The target is the phosphatase tensin-type domain of ptn1, a phosphatidylinositol 3,4,5-trisphosphate 3-phosphatase from Schizosaccharomyces pombe. The site is a largely hydrophobic patch of helices bordered by strands and loops, and the binder is an 88-residue minibinder.

Target sequence: EKVNRSFAYLDMVYITSKVIAMSTPAAGIHKLYRNDELDVFKYLTTQLKDNWILLNLCAEETVYHLELFKPNVINYGFQDHNPPPLLFLWAIVMNMDALFQTQPLLTLVVHCKAGKGRTGTVICSYLVAFGGLTAKQSLELYTEKRMVRGHGLTISSQIRYVYYIEILKQFP

Starting binder: ERMRIRQTITPKNIKNLKEVAIIFLLDFVKALRNLTGKELPMSMEVKENEIVVRYGEAILTAVRKEDGSWDIEVDYPKSMEDMFRKRQ

Computed backbone of the complex, before any changes:
């Protein structure tokens, strides 16, 4: 589930066949240690054609040109190193499911700054709510797919919020 | 003190987007019920371009925009989240 070999230098990976986690697209000096925005755009337009939406989880200033990716960007920014308000996280996850139901060929491309903590929180929560996984299973999958060594999510409050989503989902 | 969440439903090529907005609000009510652990008084008013759901002190709205998208707002007491976290 890795990206095409021609794009293997990009810090992006499929968590599922429909969900990509990546480091932020970047312009200027930031592209030296993030993903060059032009290369991300090339990947999306050549490999996914019209079937992609970028979910931007950064509350901080964007380091890439949003107009390059419009109208296919949705901004769900929240602070780094903290979970969002619980029902904000739930709202993001519900919108992800609605997007998939309305666009069967869609790939969601989720990023924060490094594409790890905030991105993992959202993707794991989605997998718990709609992907049929437990919180533990989602965290293990995210670590397996996104992290070379160590744990995927290391901030305890982010991990705890994935478990909160599991609790909230259990009451049909 | 109150929490306010705003979202926009803008799915392309969707039929019956209003029904999606209704389901979205009802799923939020379900989340609020789970968050509080209580059955609270609920009401729902459905108009052509506006849906209002009240659940206890929480107010949930969906408003249709000129471009056909729906803006969602959920406004609820912060205490609902605080009490949930304390129980965990």
């Amino acid at each position: 589930e890795k990206v095409n070999r021609s794009f293997a230098y990009l810090d992006m990976v499929y968590i599922t066949s429909k969900v990509i986690a990546m480091s932020t697209p970047a312009a200027g000096i930031h592209k030296l240690y993030r993903n060059d925005e032009l290369d991300v755009f090339k990947y999306l337009t050549t490999q996914l054609k019209d079937n992609w939406i970028l979910l931007n989880l950064c509350a901080e200033e964007t380091v890439y040109h949003l107009e390059l990716f419009k109208p296919n960007v949705i901004n769900y920014g929240f602070q780094d190193h903290n979970p969002p308000p619980l029902l904000f996280l739930w709202a993001i996850v519900m919108n992800m499911d609605a997007l998939f139901q309305t666009q069967p060929l869609l790939t969601l491309v989720v990023h924060c700054k490094a594409g790890k903590g905030r991105t993992g929180t959202v993707i794991c929560s989605y997998l718990v709510a709609f992907g049929g996984l437990t919180a533990k299973q989602s965290l293990e999958l995210y670590t397996e797919k996104r992290m070379v060594r160590g744990h995927g999510l290391t901030i305890s409050s982010q991990i705890r919020y994935v478990y909160y989503i599991e609790i909230l989902k259990q009451f049909p | 003190e109150r929490m306010r969440i705003r979202q926009t439903i803008t799915p392309k090529n969707i039929k019956n987007l209003k029904e999606v907005a209704i389901i979205f609000l009802l799923d939020f009510v379900k989340a609020l019920r789970n968050l509080t652990g209580k059955e609270l008084p609920m009401s729902m008013e459905v108009k052509e371009n506006e849906i209002v759901v009240r659940y206890g002190e929480a107010i949930l709205t969906a408003v249709r925009k000129e471009d056909g998208s729906w803006d969602i707002e959920v406004d609820y007491p912060k205490s609902m989240e605080d009490m949930f976290r304390k129980r965990q």

At the start, the binder's first strand and first helix lie against target Leu87, Phe88, Trp90, Ala91 and Met94. Its second helix meets target Leu86, Tyr161, Tyr164 and Ile167. All structures and outcomes here are computed, with nothing measured in an assay. Each variant changes the binder and is compared with the running best, initially the starting design.

How does glutamine 7 to phenylalanine rate as a change to predicted binding? Neutral, most likely. On the binder's first strand, Gln7 rests against target Tyr76 and Ala91, while the phenylalanine keeps only Ala91. The more hydrophobic side chain finds no new partner here, and the starting design remains the running best.

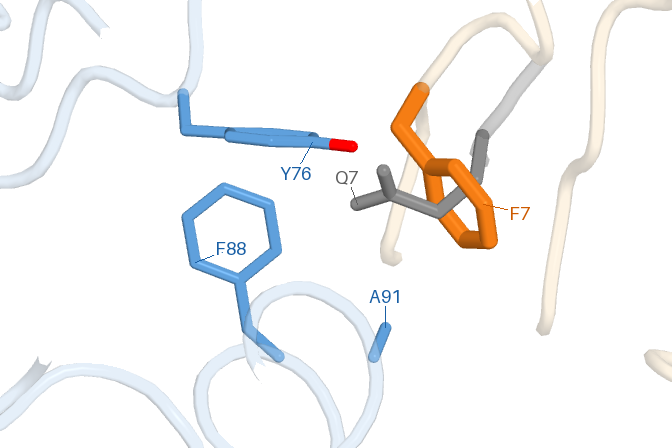
Glutamine 7 to phenylalanine, with the old side chain gray, the new one orange, and target Tyr76, Phe88 and Ala91 blue. Dashes in these pictures mark polar contacts in a single prediction; the description keeps to bonds found in a majority of the models.

Will the target be bound less tightly after isoleucine 5 to arginine, leucine 35 to aspartate and glutamine 88 to lysine? Yes, far less tightly, by prediction. Binder Ile5 touches target Leu87 and Phe88, binder Leu35 touches Leu87 and Leu168, and the binder's terminal Gln88 meets Tyr164. The variant cannot be placed reliably. Putting charges against hydrophobic side chains is a plausible cause, though this variant cannot divide the blame.

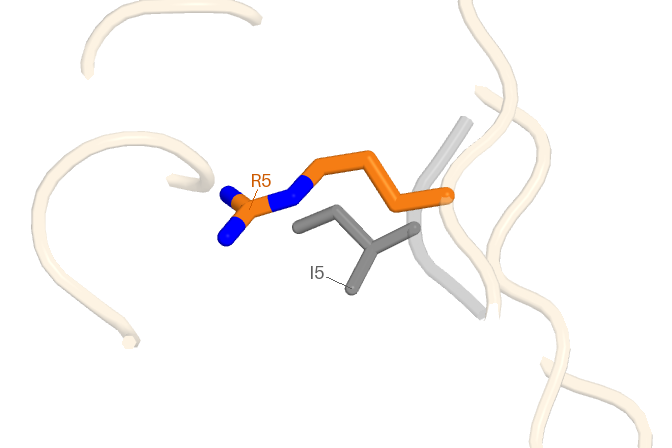
Isoleucine 5 to arginine, with the earlier binder superimposed on the variant.

Is the effect of lysine 30 to leucine, tyrosine 76 to phenylalanine and glutamate 81 to valine on predicted affinity positive, negative, or null? Strongly negative. In the running best, binder Lys30 meets target Pro172, and the binder's own Tyr76 meets target Leu87. Binder Glu81, in the second helix, hydrogen bonds to the backbone of target Leu86 and Leu87. Valine's side chain cannot make those bonds, which may help explain why no dependable arrangement emerges.

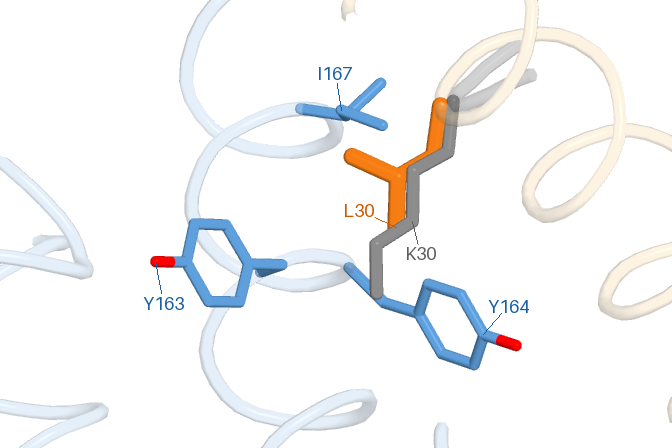
Lysine 30 to leucine, with the binders overlaid in the new pose beside target Tyr163, Tyr164 and Ile167.

Does isoleucine 5 to arginine alone help, hurt, or make no difference? It hurts predicted binding badly, leaving the binder's position uncertain. This change is therefore damaging even without its earlier companions. Target Leu87 and Phe88 offer this first-strand position a nonpolar surface, which presumably suits a compact hydrocarbon much better than a long, charged side chain.

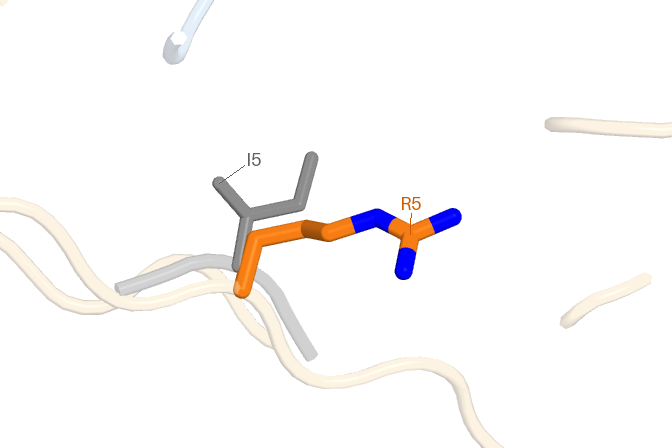
Isoleucine 5 to arginine, with the old binder laid over the new pose.

How would you rate arginine 33 to methionine with phenylalanine 84 to valine? Very harmful to predicted binding, most likely. Binder Arg33 hydrogen bonds to the backbone of target Pro172, while binder Phe84 spans target Leu86, Tyr164 and Ile167. The new contacts are uncertain, but methionine cannot donate that bond and valine has much less reach than the ring. Either loss could matter.

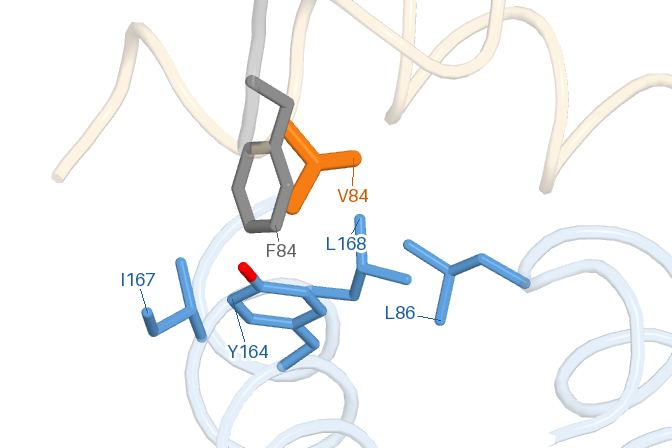
Phenylalanine 84 to valine, with target Leu86, Tyr164, Ile167 and Leu168.

Will the binder hold less tightly after asparagine 34 to serine? Yes, it is predicted to hold far less tightly. From the first helix, Asn34 touches target Leu168 and Phe171 and hydrogen bonds to the backbone of both. With serine there is no trustworthy placement. Serine is polar too, so its shorter reach is a likely problem.

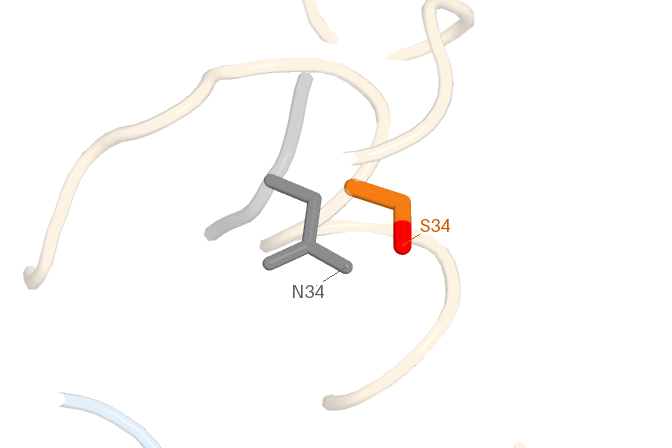
Asparagine 34 to serine, with the two binders overlaid in the new pose.

Do lysine 12 to leucine, phenylalanine 28 to isoleucine and lysine 30 to phenylalanine have a positive, negative, or null effect? Strongly negative for computed affinity. Binder Lys12 only grazes the target from a loop, and Lys30 meets target Pro172, but Phe28 sits among target Leu87, Trp90, Ala91 and Met94. Losing that central ring may be costly, although three changes and an unresolved pose leave the cause open.

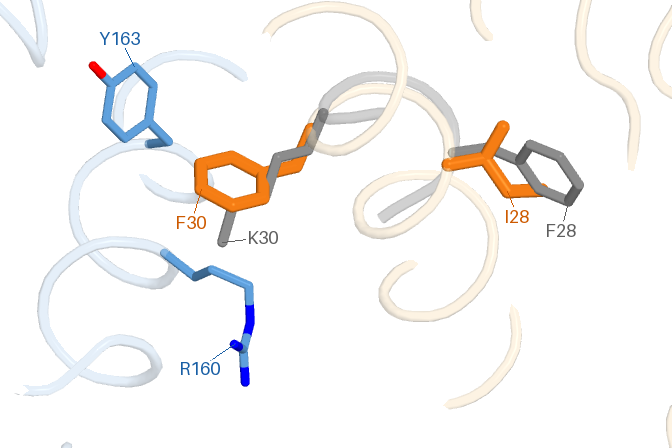
Phenylalanine 28 to isoleucine and lysine 30 to phenylalanine, overlaid in the new pose with target Arg160 and Tyr163.

Does tyrosine 76 to methionine with glutamate 81 to tyrosine help, hurt, or do neither? It hurts modelled binding severely. The original binder residues both engage target Leu87, and Glu81 also holds Leu86, whereas their replacements have no reliable contacts to inspect. A carboxylate is well suited to accepting backbone hydrogen bonds, and a bulky tyrosine may fail to reproduce that geometry.

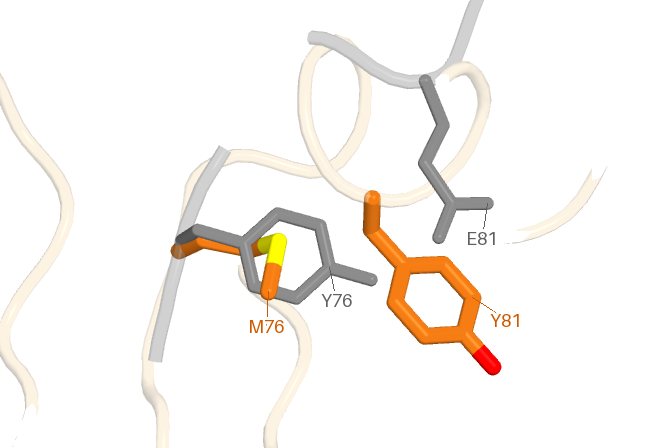
Glutamate 81 to tyrosine and tyrosine 76 to methionine, with the earlier binder superimposed on the variant.

What rating fits isoleucine 5 to methionine, proline 11 to serine and lysine 30 to tryptophan? Very harmful, most likely, to predicted affinity. Binder Ile5 and Lys30 originally meet target Leu87, Phe88 and Pro172 between them, while binder Pro11 has no steady partner. The variant's docking is unclear. Altered strand packing, a looser loop or the large new ring could each contribute.

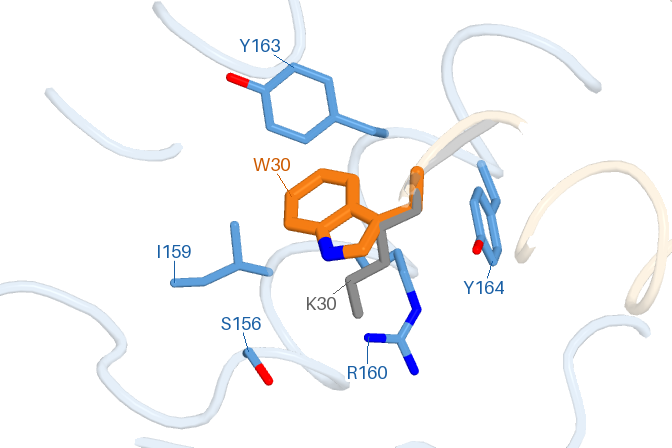
Lysine 30 to tryptophan, overlaid in the new pose with target Ser156, Ile159, Arg160, Tyr163 and Tyr164.

Will the target be held less tightly after glutamine 7 to tyrosine and leucine 32 to methionine? Yes, much less tightly in the prediction. Binder Gln7 starts against target Tyr76 and Ala91, and binder Leu32 against target Leu87. No convincing pose emerges for the variant, and the old contacts do not explain so large a drop.

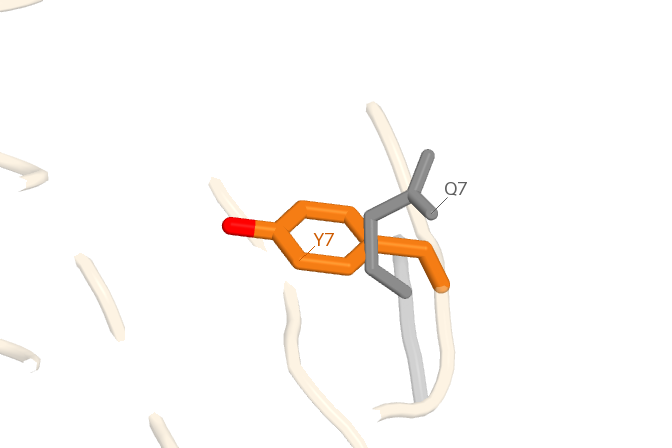
Glutamine 7 to tyrosine, with the old binder laid over the new pose.

Is the combined effect of glutamine 7 to phenylalanine, leucine 32 to phenylalanine and valine 63 to threonine positive, negative, or null? Negative for predicted affinity, with an uncertain placement. Since Phe7 alone is neutral, suspicion falls on the other changes or the combination. A ring at binder position 32 might crowd target Leu87, while Val63, on the fourth strand with no steady target contact, might matter to the binder's fold.

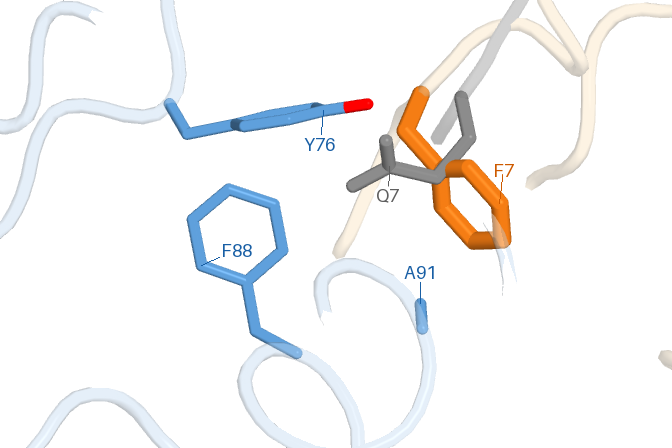
Glutamine 7 to phenylalanine, shown with target Tyr76, Phe88 and Ala91.

Does glutamine 7 to phenylalanine with phenylalanine 24 to asparagine help, hurt, or leave things level? It hurts predicted binding. Binder Phe7 again touches only target Ala91. In the first helix, Phe24 covers target Met94 and Asn95, but asparagine merely brushes Met94. Binder Phe28, Asn34 and Glu81 also lose their packing against target Trp90, Leu168 and Leu86, respectively. Removing the ring at position 24 is the likelier cause.

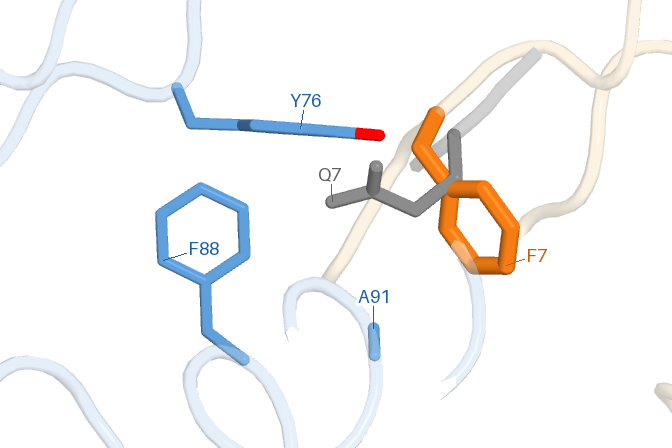
Glutamine 7 to phenylalanine in this variant, beside target Tyr76, Phe88 and Ala91.

How do isoleucine 14 to threonine and glutamine 88 to leucine rate together? Neutral for modelled binding, most likely. Both loop positions keep their partners, target Thr102 and Tyr164 respectively, which suggests that they tolerate polar and nonpolar side chains. The first helix gains some contacts and loses others. The starting design is still the running best.

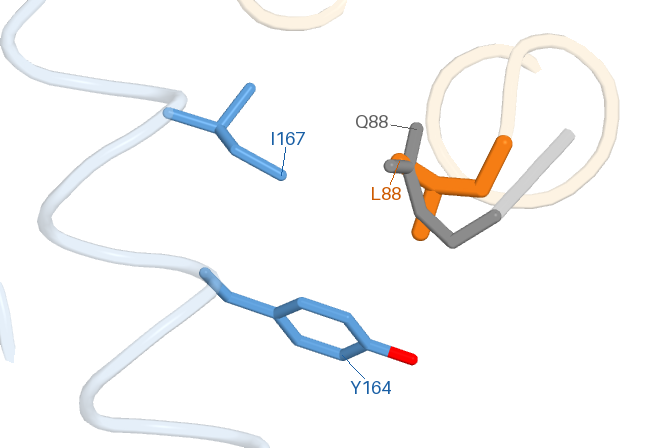
Glutamine 88 to leucine, with target Tyr164 and Ile167.

Will binding be looser after lysine 30 to tyrosine, asparagine 34 to leucine and phenylalanine 84 to lysine? Yes, it is expected to be far looser, and the binder has no clear seat. Leucine cannot make Asn34's side-chain hydrogen bonds to the target backbone. Lysine brings a charge to where Phe84 meets target Leu86, Tyr164 and Ile167. Both are plausible costs, as is replacing Lys30.

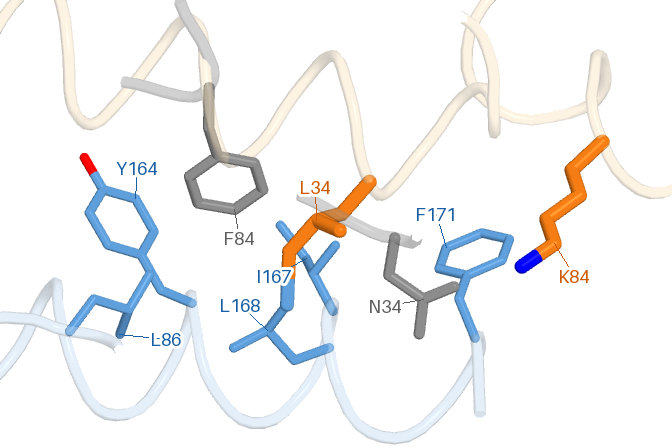
Asparagine 34 to leucine and phenylalanine 84 to lysine, with target Leu86, Tyr164, Ile167, Leu168 and Phe171.

Is the effect of lysine 30 to phenylalanine alone positive, negative, or null? Strongly negative for predicted affinity, with no dependable pose. The lysine's modest contact with target Pro172 does not explain this sensitivity. The result does affect how you read earlier variants: wherever Lys30 is replaced, the accompanying changes, including the one at Phe28, cannot safely be blamed.

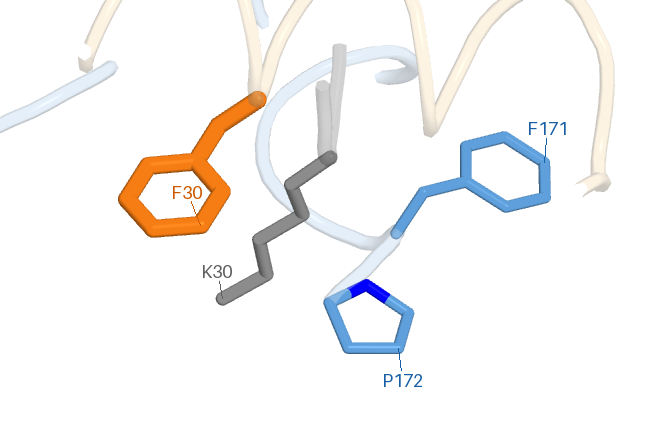
Lysine 30 to phenylalanine, with target Phe171 and Pro172.

Does arginine 85 to tyrosine help, hurt, or do neither? It helps predicted binding. This second-helix position keeps its hydrogen bond to target Tyr161 and adds packing against target Tyr164, plausibly because tyrosine offers both a hydroxyl and a flat ring. Elsewhere, binder Gln7 gains a hydrogen bond to target Tyr76, while binder Glu81 loses its packing against target Leu86. The variant with Tyr85 becomes the running best.

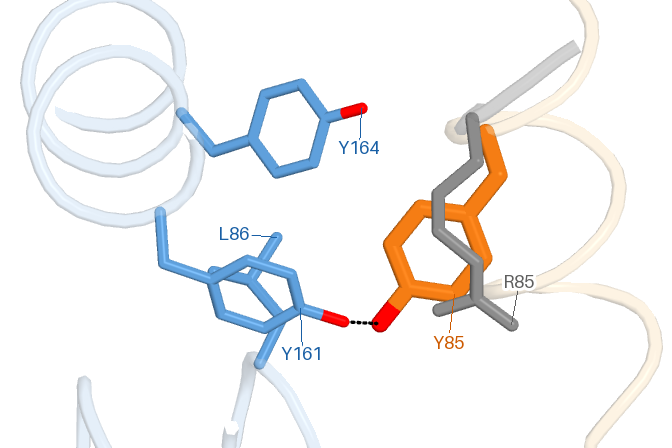
Arginine 85 to tyrosine, with target Leu86, Tyr161 and Tyr164.

How would you rate glutamine 7 to phenylalanine with aspartate 27 to asparagine? Beneficial to predicted binding, most likely. Binder position 7 gives up hydrogen bonds to target Tyr76 and the Ala91 backbone, and its ring lies against target Tyr76 and Asn95. Position 27 stays against target Met94 but sheds its charge, which may suit that nonpolar neighbor. Phe7 is neutral in the starting design, so the gain may come from Asn27 or the new context. Both changes carry forward.

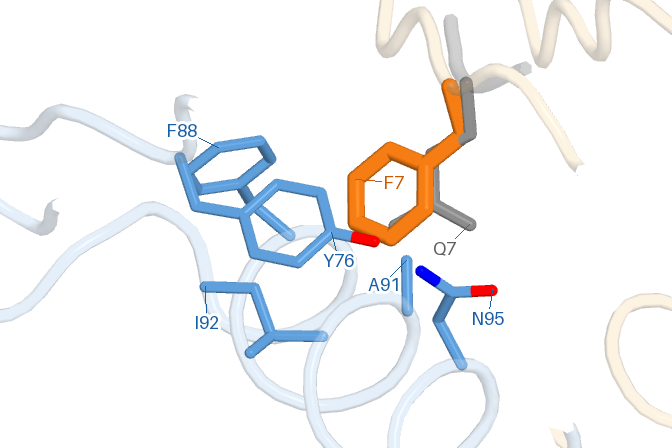
Glutamine 7 to phenylalanine, with target Tyr76, Phe88, Ala91, Ile92 and Asn95.

Will the target be bound less tightly after asparagine 34 to aspartate, lysine 47 to glycine and tyrosine 85 to arginine? No, far more tightly, by prediction. Binder position 34 stays against target Phe171 but trades a hydrogen bond to that residue's backbone for one to target Trp90. Aspartate has asparagine's reach and can accept a bond from the indole NH. The restored Arg85 still bonds to target Tyr161 and touches Tyr164, while loop position 47 has no steady target contact before or after.

Elsewhere, binder Asn13 and Ile14 gain target Ile53, and Asn13 also reaches Asn72. Binder Met3 loses target Pro85, and target Leu87 loses its contact with Ile5 and its backbone bond with Glu81. No single change can claim the gain, and all three enter the running best.

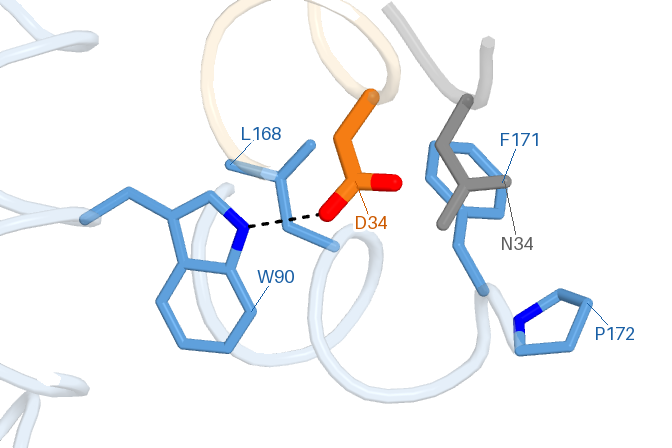
Asparagine 34 to aspartate, with target Trp90, Leu168, Phe171 and Pro172.

Is the effect of tyrosine 76 to methionine on computed affinity positive, negative, or null? About null. On the binder's fifth strand, either side chain reaches target Leu87, so nonpolar surface seems sufficient here. Binder Met3 regains target Pro85, while binder Thr10 and Lys12 leave target Pro71, with Thr10 bonding instead to the backbone of target Lys70 and Val73. This points toward Glu81 in the earlier paired change, although the background differs. The methionine is not kept.

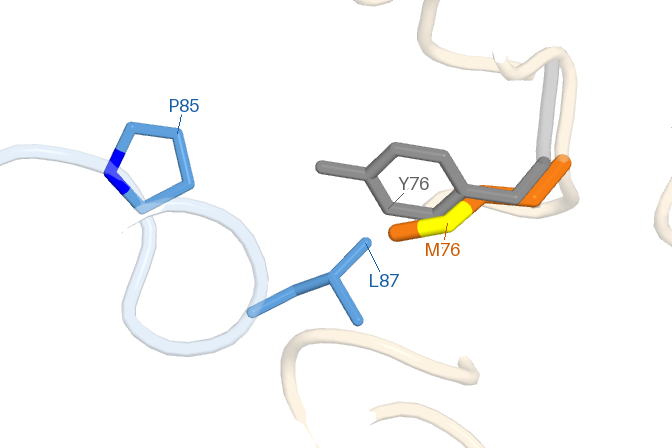
Tyrosine 76 to methionine, with target Pro85 and Leu87.

The best design overall differs from the start by glutamine 7 to phenylalanine, aspartate 27 to asparagine, asparagine 34 to aspartate and lysine 47 to glycine. It is predicted to bind far better than the start, and its interface is modelled with confidence.

Final binder: ERMRIRFTITPKNIKNLKEVAIIFLLNFVKALRDLTGKELPMSMEVGENEIVVRYGEAILTAVRKEDGSWDIEVDYPKSMEDMFRKRQ

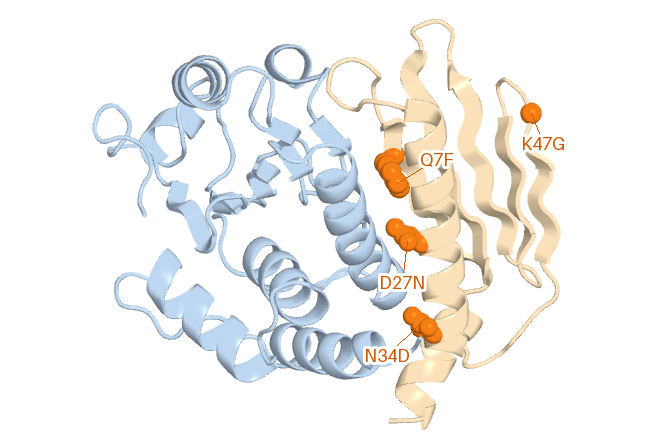
The whole final complex, with the target pale blue, the binder pale orange and the side chains that differ from the start as orange spheres.

For this target, the predictions favor a hydrophobic center. Binder Ile5, Phe28, Ala31, Leu32 and Leu35 cover the patch around target Leu87, Phe88 and Trp90. Binder Phe24 lays a ring against target Asn95 and Leu99, and Phe84 against target Leu86, Tyr164, Ile167 and Leu168. There is latitude at binder position 76 for tyrosine or methionine, at 7 for glutamine or phenylalanine, and apparently at 14 and 88.

Around that center, they favor polar side chains of suitable reach: binder Asn27 bonding to target Asn95 and the Met94 backbone, Asp34 to target Trp90, Glu81 to the target Leu86 backbone, and arginine or tyrosine at 85 to target Tyr161. The clearest things to avoid, each tested alone, are arginine at 5, serine at 34 and phenylalanine in place of Lys30. With less certainty, since the evidence comes from combined changes, the predictions also argue against other replacements for Lys30, removing the rings at 24 and 84, replacing Leu32 or Glu81, and putting a charge at 35.